Engineer: What is the target?

Analyst: An ANR family transcriptional regulator from Serratia marcescens, possibly just one domain. The antibody site covers helical stretches and the chain's tail.

Engineer: Here is the target sequence: MTTTNGVDKTAEALAAAMFAPGSSRERHRLLSTQAAQLERNGQYDAAMRTWMQAANQALYDVERHWCESRAQWCEQCLQRQG

And the starting Fv: VH: EVQLVESGGGLMRPGGSLKLSCAASGFTFSDYAMSWVRQTPEKRLEWVAYINIGGSAMYYADTEKGRFTISRDNAKNTLYLQLSSLKIEDTAMYYCVRHLGLLNGINYWGQGTSVTVSS VL: DIKMTQSPSSMYASLGERVTFTCKASQDIYGFLSWFQQRPGKSPKTLIYRTSRLVDGVPSRFSGSGSGQDYSLTISSLEYEDMGVYFCLQNWDRPWTFGGGTKLELK

In silico complex, binder last:
Amino acid sequence: MTTTNGVDKTAEALAAAMFAPGSSRERHRLLSTQAAQLERNGQYDAAMRTWMQAANQALYDVERHWCESRAQWCEQCLQRQG
Amino acid sequence: EVQLVESGGGLMRPGGSLKLSCAASGFTFSDYAMSWVRQTPEKRLEWVAYINIGGSAMYYADTEKGRFTISRDNAKNTLYLQLSSLKIEDTAMYYCVRHLGLLNGINYWGQGTSVTVSS
Amino acid sequence: DIKMTQSPSSMYASLGERVTFTCKASQDIYGFLSWFQQRPGKSPKTLIYRTSRLVDGVPSRFSGSGSGQDYSLTISSLEYEDMGVYFCLQNWDRPWTFGGGTKLELK
């Protein structure tokens, strides 16, 4: 489905349903964004835990694996701090 | 095979000090974070302290605030716990434990060394 | 601090029975839950980490499950060597805390 403004109404509707407040996809997206920001700030303990929270909300195995890999990286960084 | 052997426990009076040691063998000690866990006479398990692979980050249970110090010597494959200002409540079997890391918790337990604090 | 509750404190079971242990956290621990077995007179031994991941060398009759605040350990068919006390540990938030244990005794 398309719109007169060139925006695909079907794609927009699917995105809105996917990221509805309280959905697993929206929780995953918010947690992943937060974890990435914590990681960039060097807050590796918090980032590690937030990546694992995001992994728990992932609908797909590839997303879960990515989040777990980032958490493991944050753990390595934390182990080497000091 | 992995071995963790604790030593240095004994009978102490309240207010005393004691240093526990844990000799590690059968694995690359410097690759693993380590902890001390104690088991009270009532058989309750309590996490005491954690140290990262390099010895630069340490975490303690609140009940041990300021009284205990965890350390490690990677050249000697040895983990330590300095106990100070001992209380009767510190009476326990003290276990040296090896971590899989912060994500995965404890995967190996030592034999334990007994600390008894009594007046 | 996160409180870990294990009930009952003792269980009786016969050889070959399916046995389930439960552990409840006072808040979400996001699957950061381990199970330990302590046989009489021995050090604890890790069975399971991250809710359901079996430590190498642990018999496949052991399994773990759960999420949120509620976790369980199951022995599919009880064997004599399984007698002892079973503890859970949360390693989500410091201080890391253990449950009080459940003793498994033979009927």

Analyst: Numbering is sequential along each chain, and residues without a VH or VL label are the target's. Every structure and binding change here is computed, with nothing measured. The template is the best design so far.

Engineer: What do VH S56D, VH L102N and VL F32E do?

Analyst: VH Ser56 rests on Gly82, and VL Phe32 on Met52. VH Leu102 lies against Met48 and Leu78, its backbone bonding to Glu75. The mutant scores far below the template and has no reliable docking. Polar groups probably suit the greasy methionine patch poorly, though no mutation is isolated.

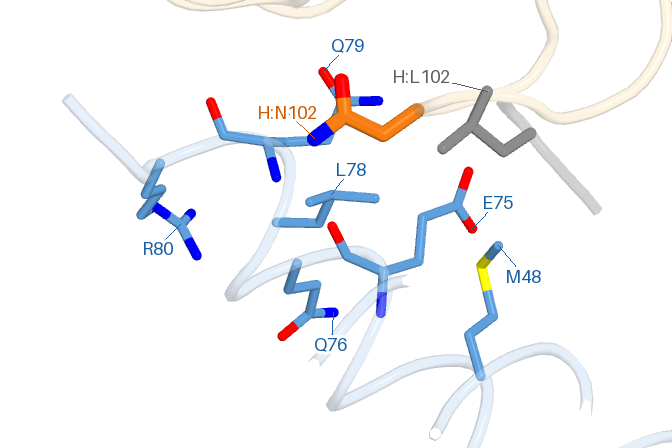
VH L102N, overlaid on the earlier pose near Met48, Glu75 and Leu78, with the old side chain gray, the new orange and the target blue. Here and below, any dashes link polar atoms that lie close in one sampled model; the text follows the consensus of the predictions, so the two can differ.

Engineer: And VH A57V with VL F32I?

Analyst: VH Ala57 has no steady contact, while VL Phe32 meets Met52. The modelled interaction gets stronger, making this the template. VH Val57 grazes Leu78 and Gln81, and VL Ile32 only brushes Met52. Valine's extra carbons may supply the benefit.

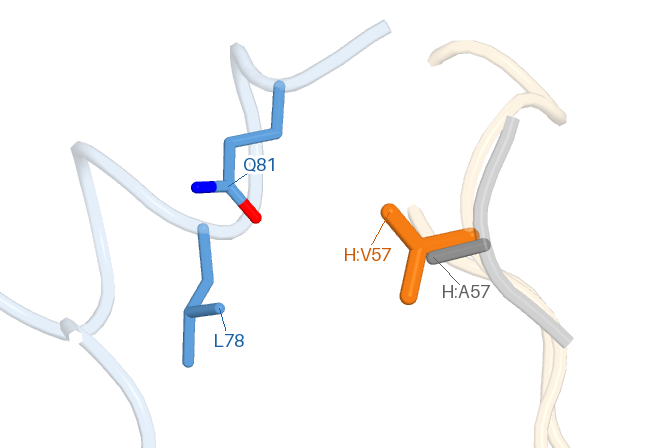
VH A57V beside Leu78 and Gln81.

Engineer: What about VH N52S and VH I53Q?

Analyst: Both original residues hydrogen-bond with Gln79, and VH Ile53 also leans on it. Computed binding hardly moves, so the template stays. VH Gln53 bonds to Gln79, but VH Ser52 loses contact, and bonds from VH Tyr50 and VH Ser56 disappear. The contacts don't explain this tolerance.

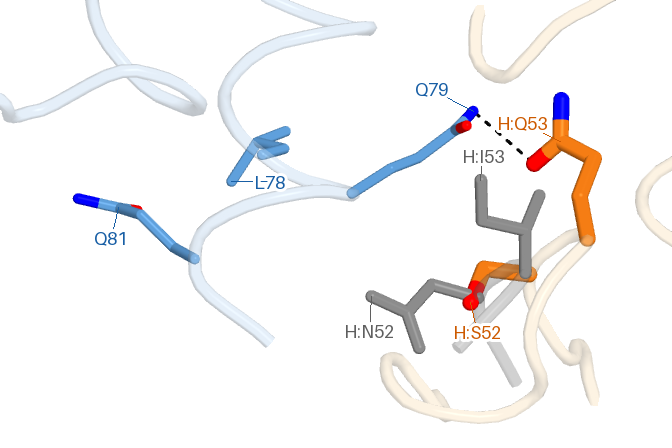
VH N52S and VH I53Q near Leu78, Gln79 and Gln81.

Engineer: How do VH Y50W and VH S56G fare?

Analyst: VH Tyr50 hydrogen-bonds to Gln79, and VH Ser56 to the Gln81 backbone. The pair brings a predicted gain and is carried forward. VH Trp50 skims Leu78 and Gln79, VH Gly56 skims Gln81 and Gly82, and VL Arg50 loses its salt bridge to Glu68. Glycine might let CDR-H2 settle against the tail, but the contacts offer no clear reason.

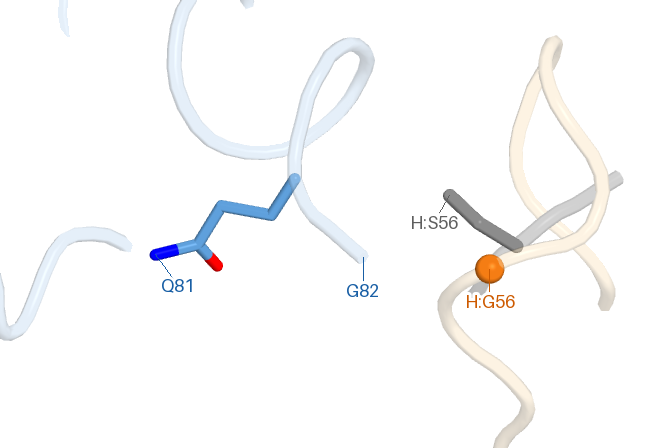
VH S56G beside Gln81 and Gly82.

Engineer: Suppose we make VH G56S, VH V57A and VL I32F?

Analyst: VH Gly56 lightly touches the tail, VH Val57 now sits against Gln81, and VL Ile32 brushes Met52. Computed binding drops sharply. VH Ser56 and VL Phe32 regain their contacts, but VH Ala57 has none, and VH Asn52 and VH Ile53 lose bonds to Leu78 and Gln79. This is the starting design plus VH Y50W, so that tryptophan alone apparently cannot account for the progress.

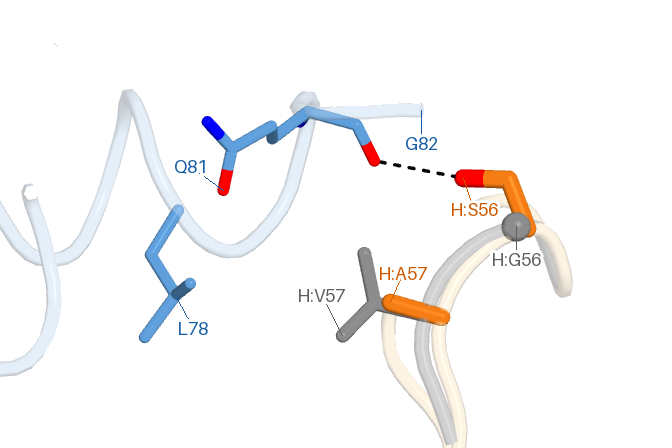
VH G56S and VH V57A near Leu78, Gln81 and Gly82.

Engineer: What happens with VL T51A and VL N91T?

Analyst: Neither original residue steadily touches the target. The pair is predicted to be harmless but no help, and is left behind. The replacements also make no contact, which probably explains it, although VL Tyr30 loses its bond to Gln53.

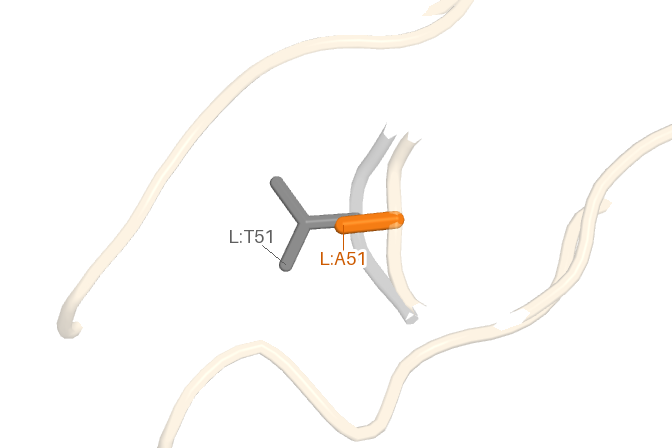
VL T51A, with no target residue close enough to draw.

Engineer: And VH W50Y, VH G54A and VL I32F?

Analyst: The current residues make only glancing contacts: VH Trp50 with Leu78 and Gln79, VH Gly54 with Gln79, and VL Ile32 with Met52. The mutant scores level with the template, which stays. VH Tyr50 bonds to Gln79, VH Ala54 bonds to its backbone and meets Arg80, and VL Phe32 covers Met52. Added contacts need not improve a prediction.

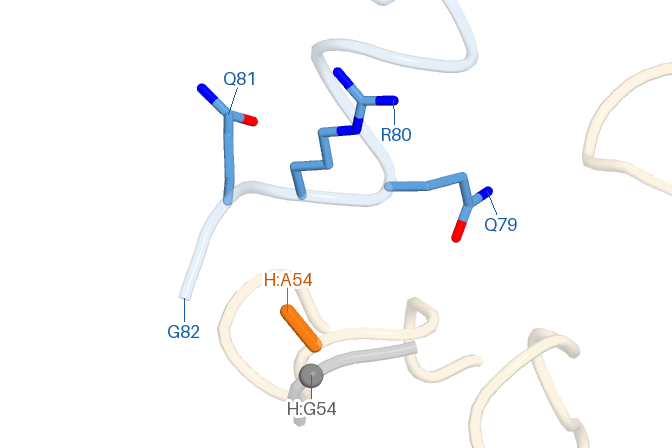
VH G54A near Gln79, Arg80, Gln81 and Gly82.

Engineer: What about VL I32F with VL R94Y?

Analyst: VL Ile32 brushes Met52, and VL Arg94 forms a salt bridge with Asp45, despite nearby Arg49. The modelled interaction gets weaker. VL Phe32 covers Met52, while VL Tyr94 and VH Tyr59 both hydrogen-bond to Asp45. Neutral partners may be poor substitutes for the charge pair.

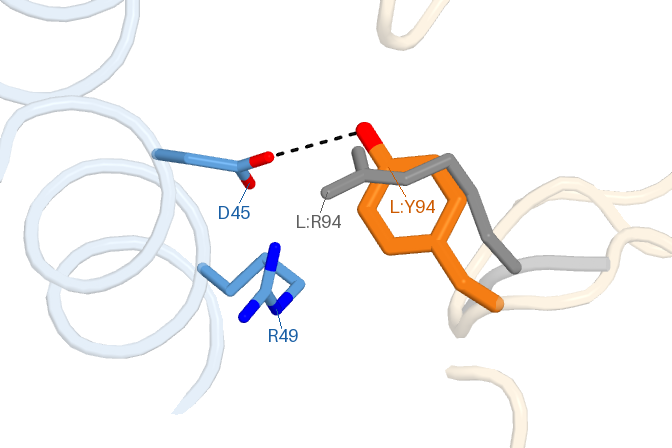
VL R94Y beside Asp45 and Arg49.

Engineer: How about VH G54A, VH H99W and VL I32F?

Analyst: VH Gly54 grazes Gln79, VL Ile32 grazes Met52, and VH His99 has no steady contact. Computed binding goes up, and this becomes the template. VH Ala54 again engages the Gln79 backbone and Arg80, and VL Phe32 covers Met52. VH Val57 also reaches Leu78, and VH Tyr59 bonds to Asp45. VH Trp99 makes no steady contact, so it may shape CDR-H3 indirectly. This differs from the earlier VH Ala54 mutant only by tryptophans at VH 50 and 99, suggesting one or both matter.

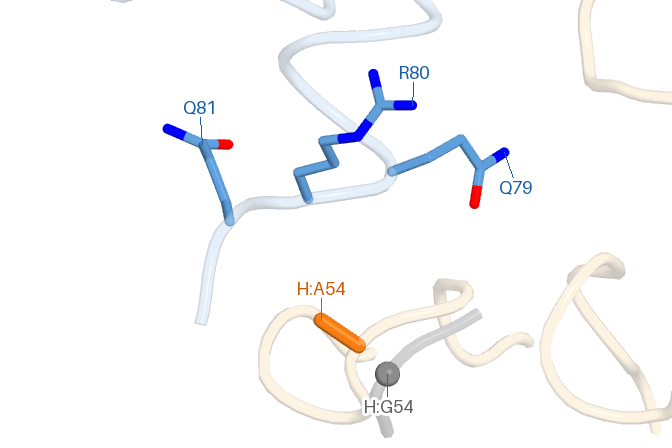
VH G54A near Gln79, Arg80 and Gln81.

Engineer: What do VH Y59A, VH G101L and VL Y30H do?

Analyst: VH Tyr59 bonds to Asp45, and VH Gly101 skims Glu75. VL Tyr30 bonds to Gln53 and lies across it and Asn56. The result is a large predicted loss. VH Ala59 loses contact, VH Leu101 presses on Glu75, and VL His30 keeps Gln53 but leaves Asn56. Losing the Asp45 bond is one plausible cause.

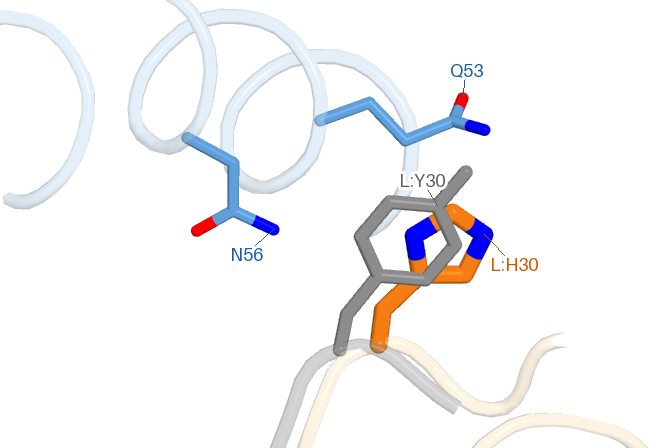
VL Y30H beside Gln53 and Asn56.

Engineer: And VH N52D, VL Y30R and VL D93S?

Analyst: VH Asn52 bonds to the backbone of Leu78, Gln79 and Gln81. VL Tyr30 holds Gln53 and Asn56, and VL Asp93 grazes Arg49. The mutant scores far below the template, and its placement is uncertain. Aspartate cannot donate side-chain hydrogen bonds to backbone carbonyls, which may contribute.

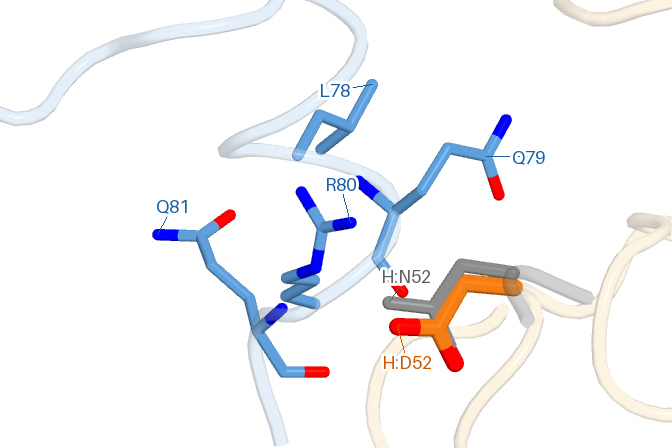
VH N52D, overlaid on the earlier pose near Leu78, Gln79, Arg80 and Gln81.

Engineer: What about VH V57A with VH L102G?

Analyst: VH Val57 rests on Leu78 and Gln81, and VH Leu102 on Met48, with a backbone bond to Glu75. The pair is predicted to be very harmful. VH Ala57 hardly reaches its partners, and VH Gly102 keeps the bond but abandons Met48. VH Tyr59 and VH Leu103 also lose hydrogen bonds. Reduced nonpolar packing is the likely cost.

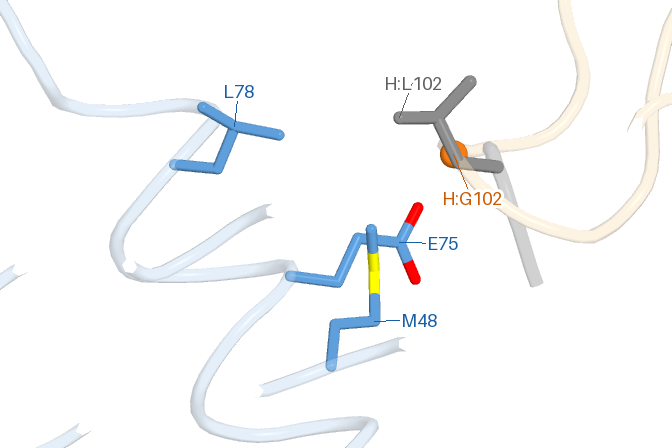
VH L102G near Met48, Glu75 and Leu78.

Engineer: How do VH G56L and VL Y30R fare?

Analyst: VH Gly56 skims Gln81 and Gly82, while VL Tyr30 holds Gln53 and Asn56. Computed binding goes down steeply, and no dependable pose emerges. Leucine may crowd the tail. VL Arg30 appears in the earlier undocked VH N52D mutant too, so it is also suspect.

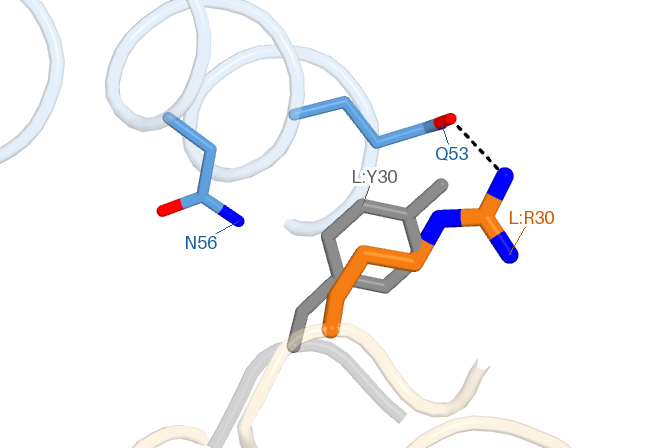
VL Y30R with Gln53 and Asn56.

Engineer: Suppose we make VH G101A and VL Y30V?

Analyst: VH Gly101 grazes Glu75, and VL Tyr30 has its bond and packing at Gln53 and Asn56. The modelled interaction is about unchanged, and the template stays. VH Ala101 still grazes Glu75, and VL Val30 rests on Gln53 without bonding. New backbone bonds from VL Asn91 and VL Trp92 to Arg49 may compensate.

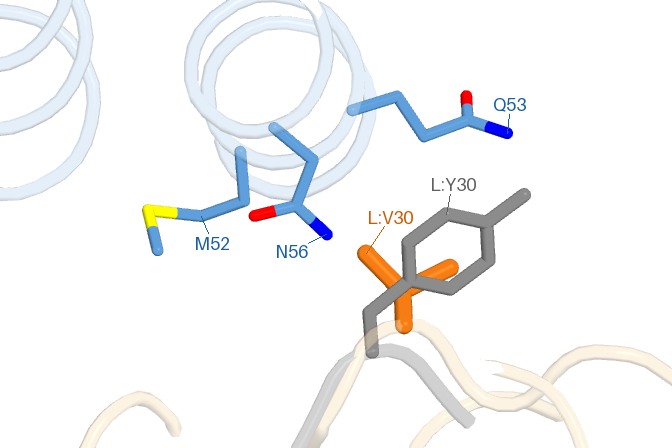
VL Y30V near Met52, Gln53 and Asn56.

Engineer: And VH Y59I with VL Y30G?

Analyst: These tyrosines bond to Asp45 and Gln53, respectively. Replacing both brings a large predicted loss. VH Ile59 scarcely touches Asp45, VL Gly30 only brushes Asn56, and VL Trp92 comes off Arg49. Isoleucine lacks the hydroxyl and glycine offers no side chain for packing, so either could be responsible.

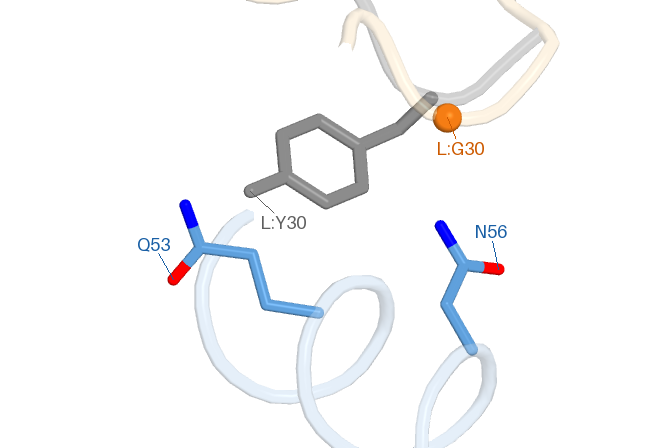
VL Y30G beside Gln53 and Asn56.

Engineer: Which design is best overall?

Analyst: It carries VH Y50W, G54A, S56G, A57V and H99W, with VL back at its starting sequence. It scores far above the start, with a confidently modelled interface. Its sequence is: VH: EVQLVESGGGLMRPGGSLKLSCAASGFTFSDYAMSWVRQTPEKRLEWVAWINIAGGVMYYADTEKGRFTISRDNAKNTLYLQLSSLKIEDTAMYYCVRWLGLLNGINYWGQGTSVTVSS VL: DIKMTQSPSSMYASLGERVTFTCKASQDIYGFLSWFQQRPGKSPKTLIYRTSRLVDGVPSRFSGSGSGQDYSLTISSLEYEDMGVYFCLQNWDRPWTFGGGTKLELK

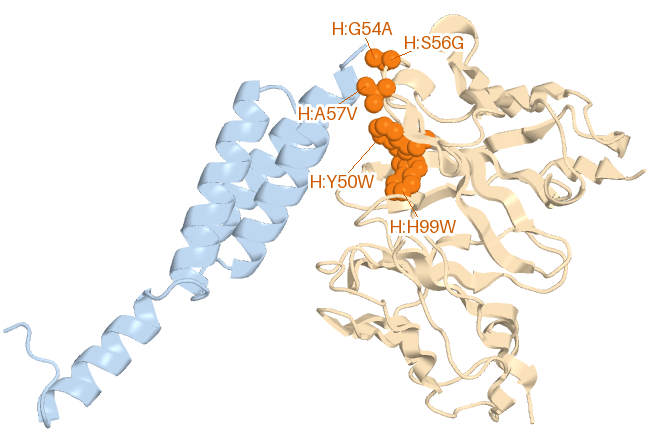
The final complex, with the target pale blue, the binder pale orange and side chains that differ from the start as orange spheres.

Engineer: What does this target want from a binder?

Analyst: The predictions favor nonpolar cover for Met48 and Met52 from VH Leu102, VH Leu103, VL Phe32 and VL Trp92, with VL Ile32 also workable. Around Leu78 and the tail, they favor VH Trp50 and VH Val57, small residues at VH 54 and 56, and hydrogen bonding from VH Asn52 and VH Ile53, though serine and glutamine are tolerated there as a pair. Asp45 suits positively charged VL Arg94 and the hydroxyl of VH Tyr59, while Gln53 suits packing from tyrosine or valine at VL 30.

They disfavor polar groups against the methionines, bulk at VH 56, shrinking VH 57 or 102, replacing the Asp45 partners, aspartate at VH 52, and arginine or glycine at VL 30. These mutations come in groups, so each individual preference remains an inference.